User: An arginine stands out from a helix of my target, a DUF952-domain-containing protein from Dacrymycetaceae. How does this 80-residue minibinder meet it?

Target: MAVPDEPLPVYLFKILSPSEFPSGIPSASSLSSIPTVPSTALDKSEGFIHMSRARQLALPLSRFFADVDEIVLVRVVWDKIKDKVRWDRIASGDEYPHLLRELRGEDCDDVKVVRREGKAWPEVIESQKGWVWS

Starting binder: SIYSLPELKKDAEAYFEVVTFYAKKESPELGKEAESVMGSDLPVDEKLEKFVELVKKVPAVEWALEELKNLLEQVKEAKQ

Modelled complex:
Amino acid sequence: MAVPDEPLPVYLFKILSPSEFPSGIPSASSLSSIPTVPSTALDKSEGFIHMSRARQLALPLSRFFADVDEIVLVRVVWDKIKDKVRWDRIASGDEYPHLLRELRGEDCDDVKVVRREGKAWPEVIESQKGWVWS
Amino acid sequence: SIYSLPELKKDAEAYFEVVTFYAKKESPELGKEAESVMGSDLPVDEKLEKFVELVKKVPAVEWALEELKNLLEQVKEAKQ
Repeated sequence: MAVPDEPLPVYLFKILSPSEFPSGIPSASSLSSIPTVPSTALDKSEGFIHMSRARQLALPLSRFFADVDEIVLVRVVWDKIKDKVRWDRIASGDEYPHLLRELRGEDCDDVKVVRREGKAWPEVIESQKGWVWS
Repeated sequence: SIYSLPELKKDAEAYFEVVTFYAKKESPELGKEAESVMGSDLPVDEKLEKFVELVKKVPAVEWALEELKNLLEQVKEAKQ
């Protein structure tokens, strides 16, 4: 059980594509004024927001974003959402955080466009570790 | 719900990529071993068996050990 024996995070992350921001990707300074951060098709179909802690980012990127070069990472403040997060076990046995309400801009403190420029996602996320680590 | 073998293989391949990256950071020898297994024609359950042993030697991804074991078990069940 990952959550009971692992320190709780300072941040969680939402992985989005640029296309989910039709009016343009917000700056960090404008992020809090966005009432609702976009949800993915999977979020809508399952009824909750799929997120990742820092160590979990490389796997979903390698699994589901292998054919894209650019993503948007939204950095979410754990303390603001923790009462509505459910940790759900996936096939491998790991537990991923699912937010049981909409994600609001005020829950987030930063946003970053990440381009892999032909590199594998684990390498790209490792290069971001100063920003990703809580 | 029941996980299909194709989906389990895609999950396993994502783990192979992540573990291989950290194995290369741990040592050239472990990275070469990981790359050789990942790129081989071995069945996914045999690749998983080798990656289970490899991850024990790579502290940065030791957290993946039980997850790889669980995937291996599910792959074996799905092949029945």

Advisor: That arginine, R63, pairs with the binder's E7 and D11. Binder helix 1 also covers target L59, P122 and E126, while helix 4 meets target A91, S92 and D94. All structures and outcomes here are a model's predictions, plausible but untested by experiment.

User: The first mutant has V to N at position 18 and E to I at position 67. V18 rests against target A58, L59 and P122, and E67 against S92 and D94.

Advisor: Predicted binding is reduced. N18 only grazes A58 and P122, and I67 keeps just D94. An amide probably suits that nonpolar patch poorly, though either replacement could be responsible.

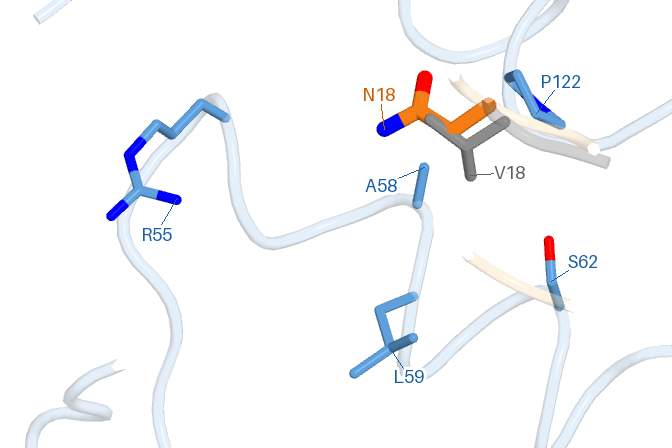
V to N at position 18 near target A58, L59 and P122, with the old side chain gray, the new orange and target residues blue. Dashes in these pictures mark polar contacts in a single prediction; the text goes by what most predictions agree on, which may be fewer bonds.

User: What about E to D at position 17 with F to L at position 21? E17 hydrogen-bonds to target S62, and F21 covers target P122, E123 and E126.

Advisor: This ranks far worse, with no reliable placement of the binder. The smaller side chains may fall short of their partners.

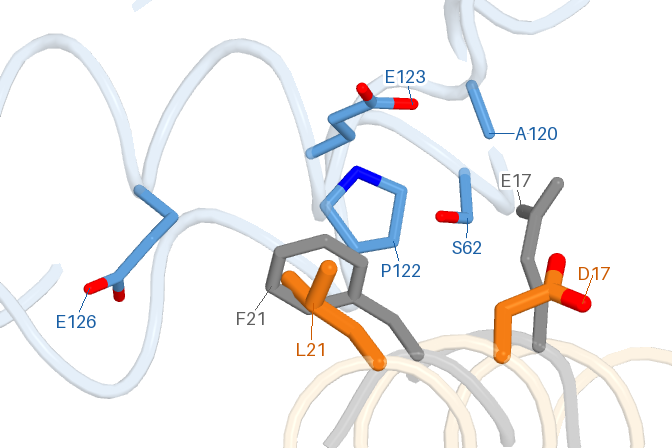
E to D at position 17 and F to L at position 21, near target S62, P122 and E126.

User: And F to N at position 21 with N to T at position 70, where N70 hydrogen-bonds to the target's S92 backbone?

Advisor: Predicted binding is much weaker, and the complex is uncertain. Losing the ring, the hydrogen bond or both could explain it.

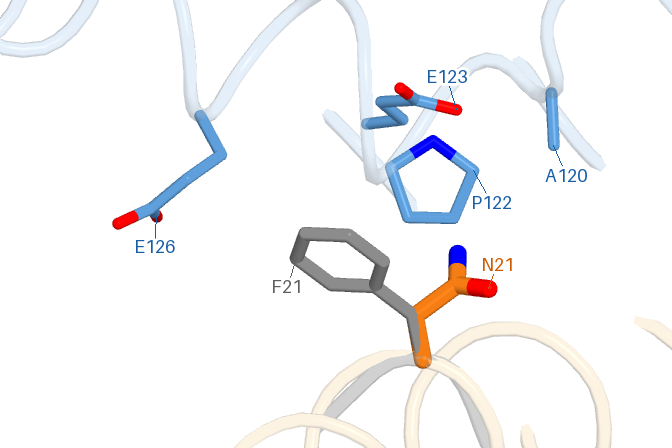
F to N at position 21, overlaid on the earlier pose near target P122, E123 and E126.

User: How about Y to L at position 15? Y15 touches target L59 and hydrogen-bonds to S92.

Advisor: Predicted binding is improved, making this the running best. L15 keeps only L59, binder L71 gains target A91, and binder E17 loses its bond to S62. Nonpolar contact with L59 may suffice here, though the gain has no clear explanation.

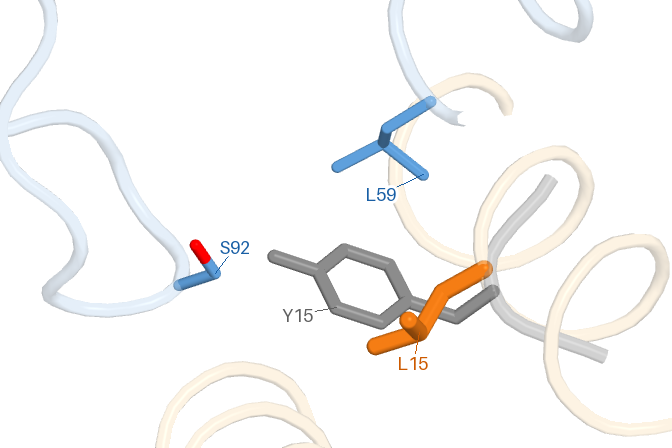
Y to L at position 15, beside target L59 and S92.

User: Now A to F at position 14 with N to Y at position 70? A14 sits against target S62 and R63, and N70 against S92.

Advisor: The pair is computed to be highly unfavorable, leaving no dependable bound arrangement. Either ring may be too bulky.

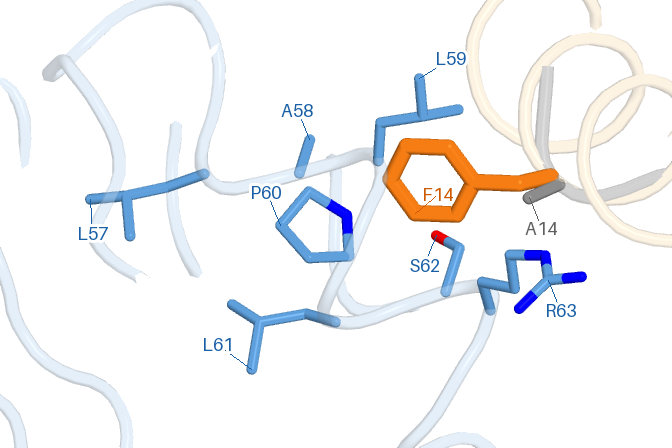
A to F at position 14, overlaid on the earlier pose near target L59, S62 and R63.

User: What of E to L at position 66, in helix 4? E66 only brushes target S92.

Advisor: It ranks far worse. L66 is equally peripheral, but binder E7 and K10 lose their hold on target R63. The local contacts don't explain that distant change.

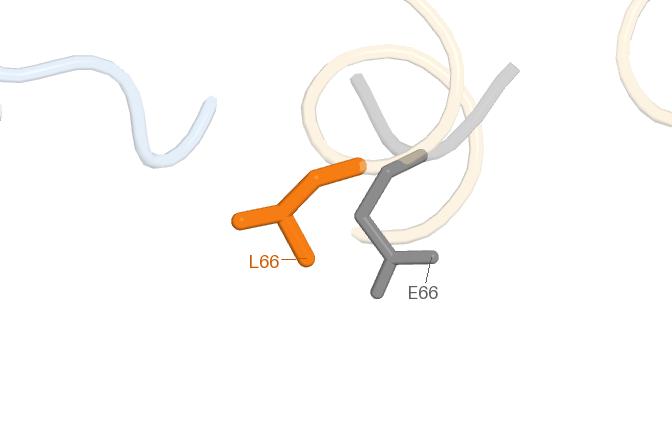
E to L at position 66, with no target residue close enough to show.

User: And E to P at position 17 with K to L at position 25? E17 touches target P122, and K25 forms a salt bridge with target E126.

Advisor: Predicted binding is greatly reduced, with no trustworthy pose. Proline lacks a backbone NH and may disrupt helix 1, although its effect isn't isolated.

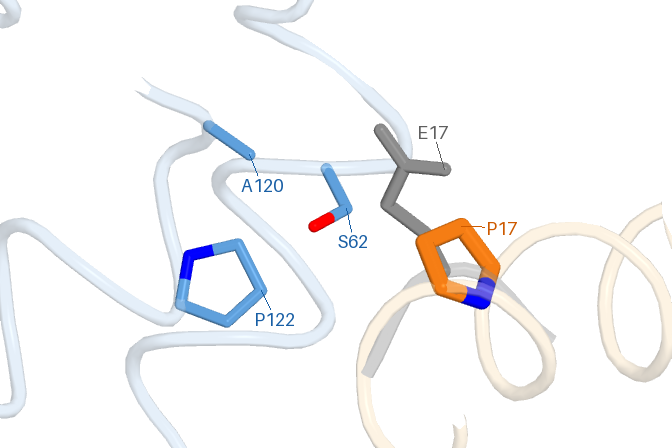
E to P at position 17, near target S62, A120 and P122.

User: What does Y to V at position 3 do? This loop tyrosine leans on target A91.

Advisor: Predicted binding is essentially unchanged, so the running best keeps Y3. V3 makes no lasting contact, while binder Q74 gains a hydrogen bond to A91's backbone. The ring seems dispensable.

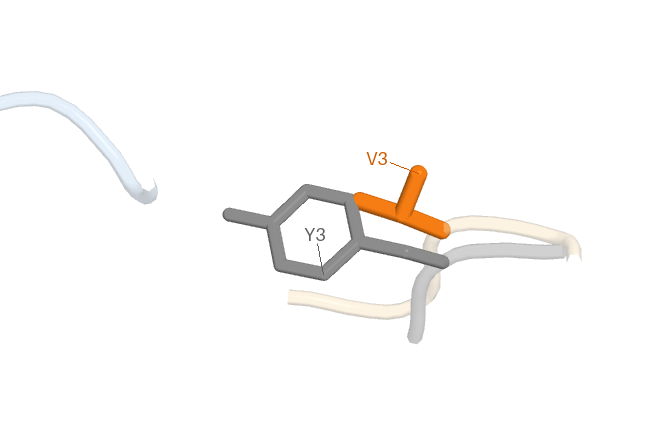
Y to V at position 3, with the old binder overlaid on the new pose and no target residue near enough to draw.

User: Then Y to L at position 3, by target A91, with E to T at position 66, at the fringe of target S92?

Advisor: This mutant ranks far worse. Both positions keep those contacts, but binder E7 and K10 again lose target R63. The resemblance to the L66 mutant suggests, without proving, that position 66 is responsible.

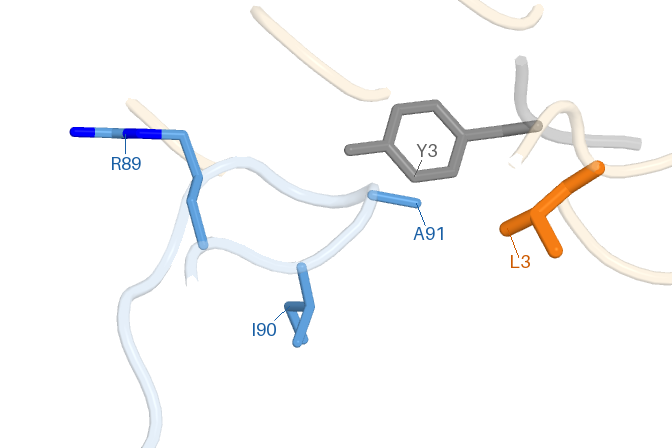
Y to L at position 3, near target R89, I90 and A91.

User: What about F to I at position 21 alone, where the ring spans target P122, E123 and E126?

Advisor: Predicted binding is far weaker. I21 reaches P122 and E123 but misses E126. A broad, flat ring probably covers this helix surface best, consistent with the L21 and N21 mutants.

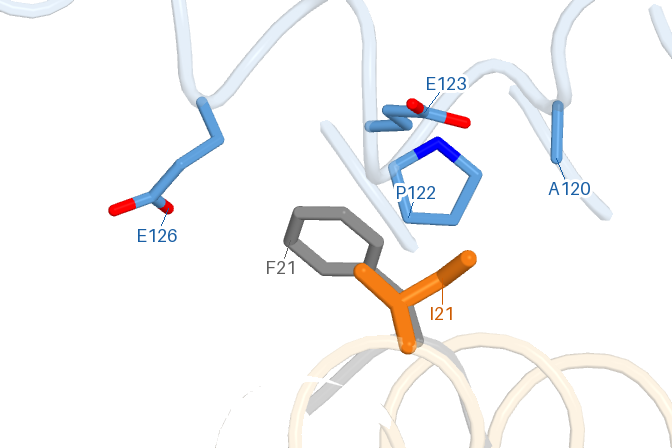
F to I at position 21, against target P122, E123 and E126.

User: And E to V at position 17 with L to P at position 65? E17 rests on target P122, while L65 has no stable target contact.

Advisor: The combination is computed to be very unfavorable. V17 retains P122, but binder E7's salt bridge to R63 disappears. Proline may distort helix 4, and valine is also a poor helix former.

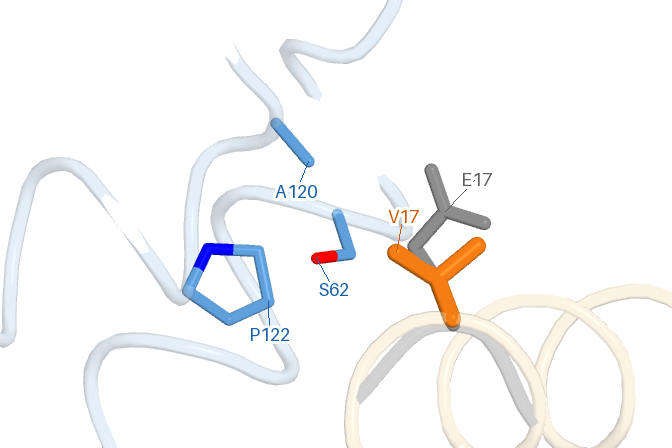
E to V at position 17, near target S62, A120 and P122.

User: How does L to R at position 71 fare? L71, in helix 4, lies against target A91 and S92.

Advisor: It ranks worse. R71 retains only S92, suggesting that this small, uncharged stretch of loop prefers a nonpolar neighbor.

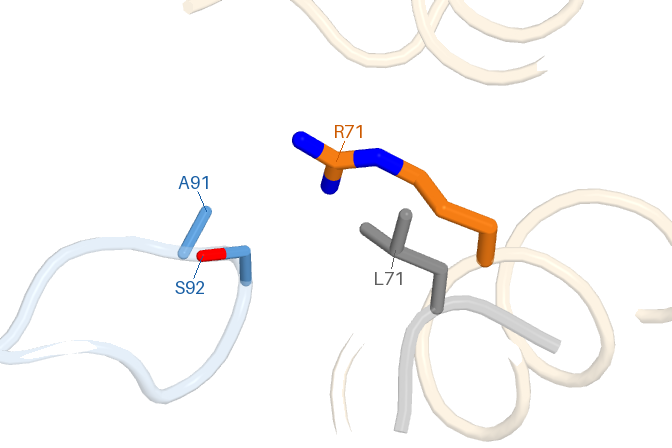
L to R at position 71, beside target A91 and S92.

User: What about K to H at position 25, where lysine pairs with target E126?

Advisor: Predicted binding is about the same, and K25 stays. H25 has no persistent target contact, so the salt bridge apparently adds little, perhaps because water competes for it.

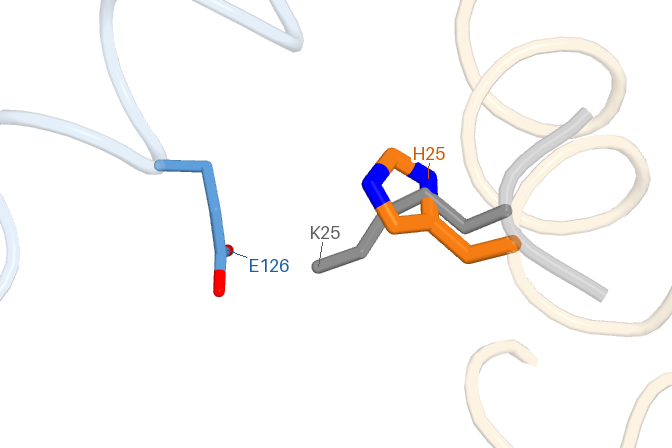
K to H at position 25, near target E126.

User: And E to K at position 7, where glutamate pairs with target R63?

Advisor: Predicted binding is sharply reduced. K7 finds no steady partner, and binder K10, E67 and L71 each lose a contact. The reversal likely turns attraction to R63 into repulsion.

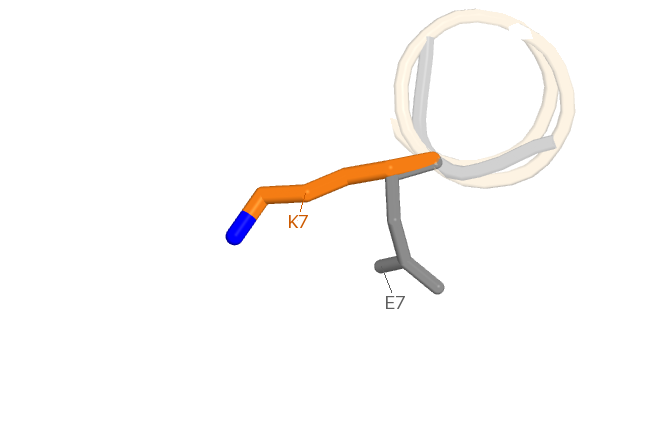
E to K at position 7, with the old binder overlaid on the new pose and no target residue within drawing range.

User: What of K to Q at position 10? K10 lies along target R63.

Advisor: This ranks far worse. Q10 hardly reaches R63, binder E7 loses its salt bridge, and binder V18 loses target P122. Lysine's long chain may help position the arginine despite their like charges.

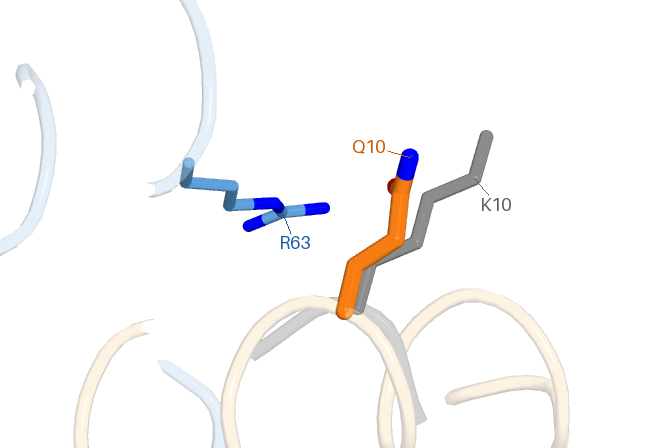
K to Q at position 10, beside target R63.

User: How about E to Q at position 67? E67 hydrogen-bonds to target S92 and sits against the acidic D94.

Advisor: Predicted binding is much stronger, and Q67 joins L15 in the running best. It touches both residues and hydrogen-bonds to D94. The amide probably relieves charge repulsion while preserving shape and polarity. The earlier I67 also removed the charge, but was nonpolar and came with N18.

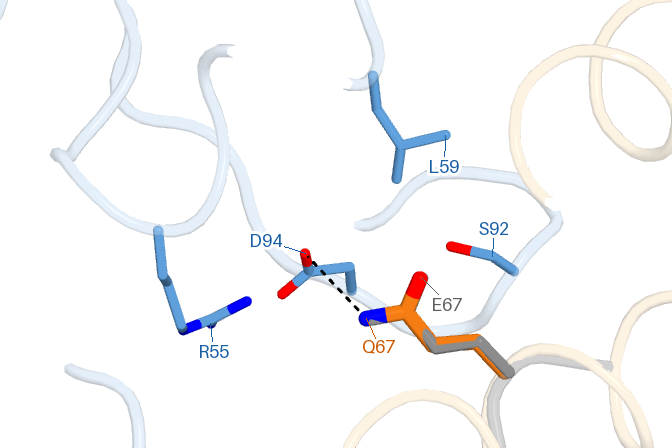
E to Q at position 67, near target R55, L59, S92 and D94.

User: And K to I at position 10 with V to N at position 18? K10 flanks target R63, and V18 meets target A58, L59 and P122.

Advisor: Together they are computed to be strongly unfavorable. I10 touches R63, but binder E7's salt bridge is lost. N18 gives up A58 and hydrogen-bonds to target S62. Both replacements may contribute, given the earlier mutants at these positions.

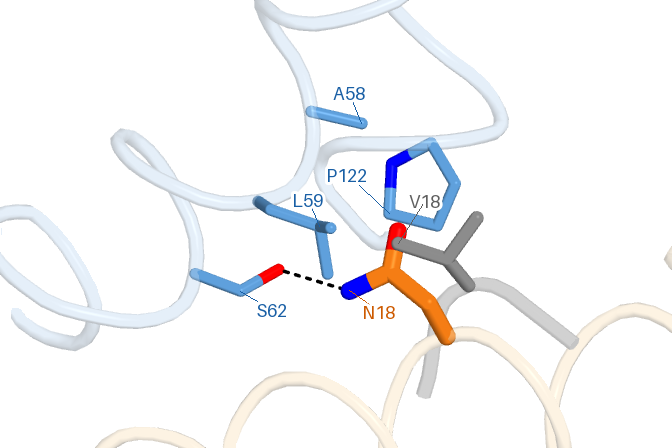
V to N at position 18, among target A58, L59, S62 and P122.

User: What about P to E at position 6 with L to Y at position 15? P6, in helix 1, has no regular target contact, and L15 touches target L59.

Advisor: This ranks better and becomes the running best. E6 doesn't engage the target, Y15 regains its hydrogen bond to S92, and binder W63 settles against target R55 and L59, although Q67 loses its bond to D94. Since leucine ranked better earlier, tyrosine's value may depend on Q67, or the gain may come from E6 steadying the helix.

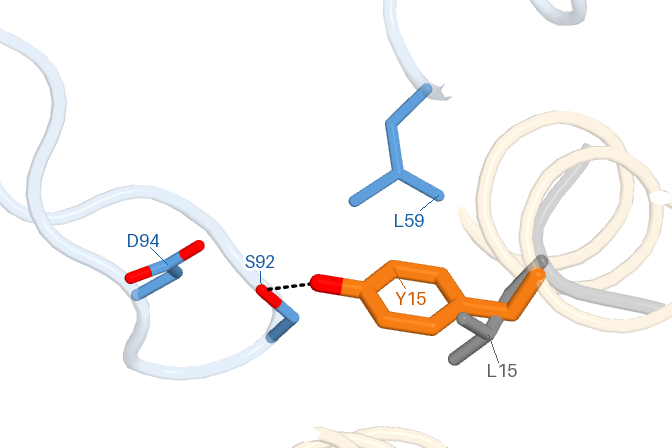
L to Y at position 15, near target L59, S92 and D94.

User: And L to D at position 8 with Y to R at position 22? L8 skims target A91, while Y22 rests on target E126 and hydrogen-bonds to it.

Advisor: Predicted binding is far weaker. R22 forms a salt bridge with E126, but D8 makes no stable contact, and binder Y3, Y15 and W63 each lose some packing. Either a charge at position 8 or the missing ring could unsettle the fit.

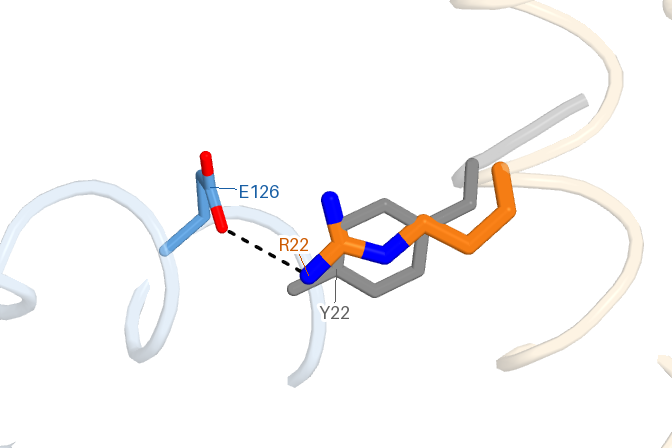
Y to R at position 22, beside target E126.

User: Which design ranks best overall, and what does this target want?

Advisor: The best carries P to E at position 6 and E to Q at position 67, with the original Y15 restored. It ranks far better than the start, with a confidently predicted interface.

Its sequence: SIYSLEELKKDAEAYFEVVTFYAKKESPELGKEAESVMGSDLPVDEKLEKFVELVKKVPAVEWALEQLKNLLEQVKEAKQ

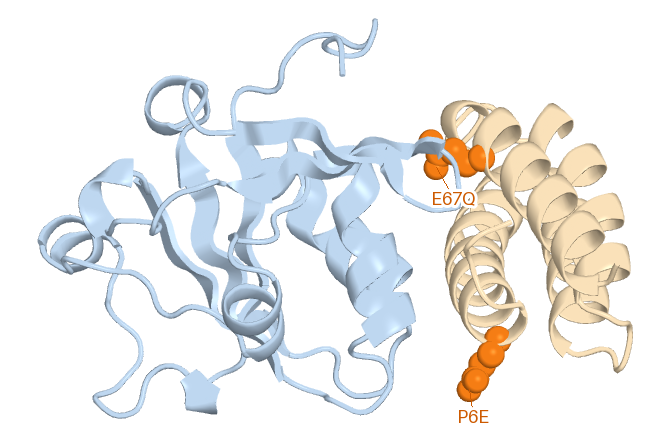
The final complex, with the target pale blue, the binder pale orange and side chains that differ from the start as orange spheres.

The predictions favor acidic E7 and D11 around target R63, with long K10 and probably small A14 alongside. They favor nonpolar V18 against target A58, L59 and P122, and aromatic F21 across target P122, E123 and E126. Leucine or tyrosine at position 15 can cover target L59. On helix 4, they prefer nonpolar L71 by the target loop and, most clearly, neutral, polar Q67 beside target D94.

Binder positions 3 and 25 look tolerant, whereas E66 seems worth keeping despite its slight contact. The predictions argue against a positive charge at position 7 or 71, an acid facing target D94 and, less certainly, prolines in the middle of the binding helices.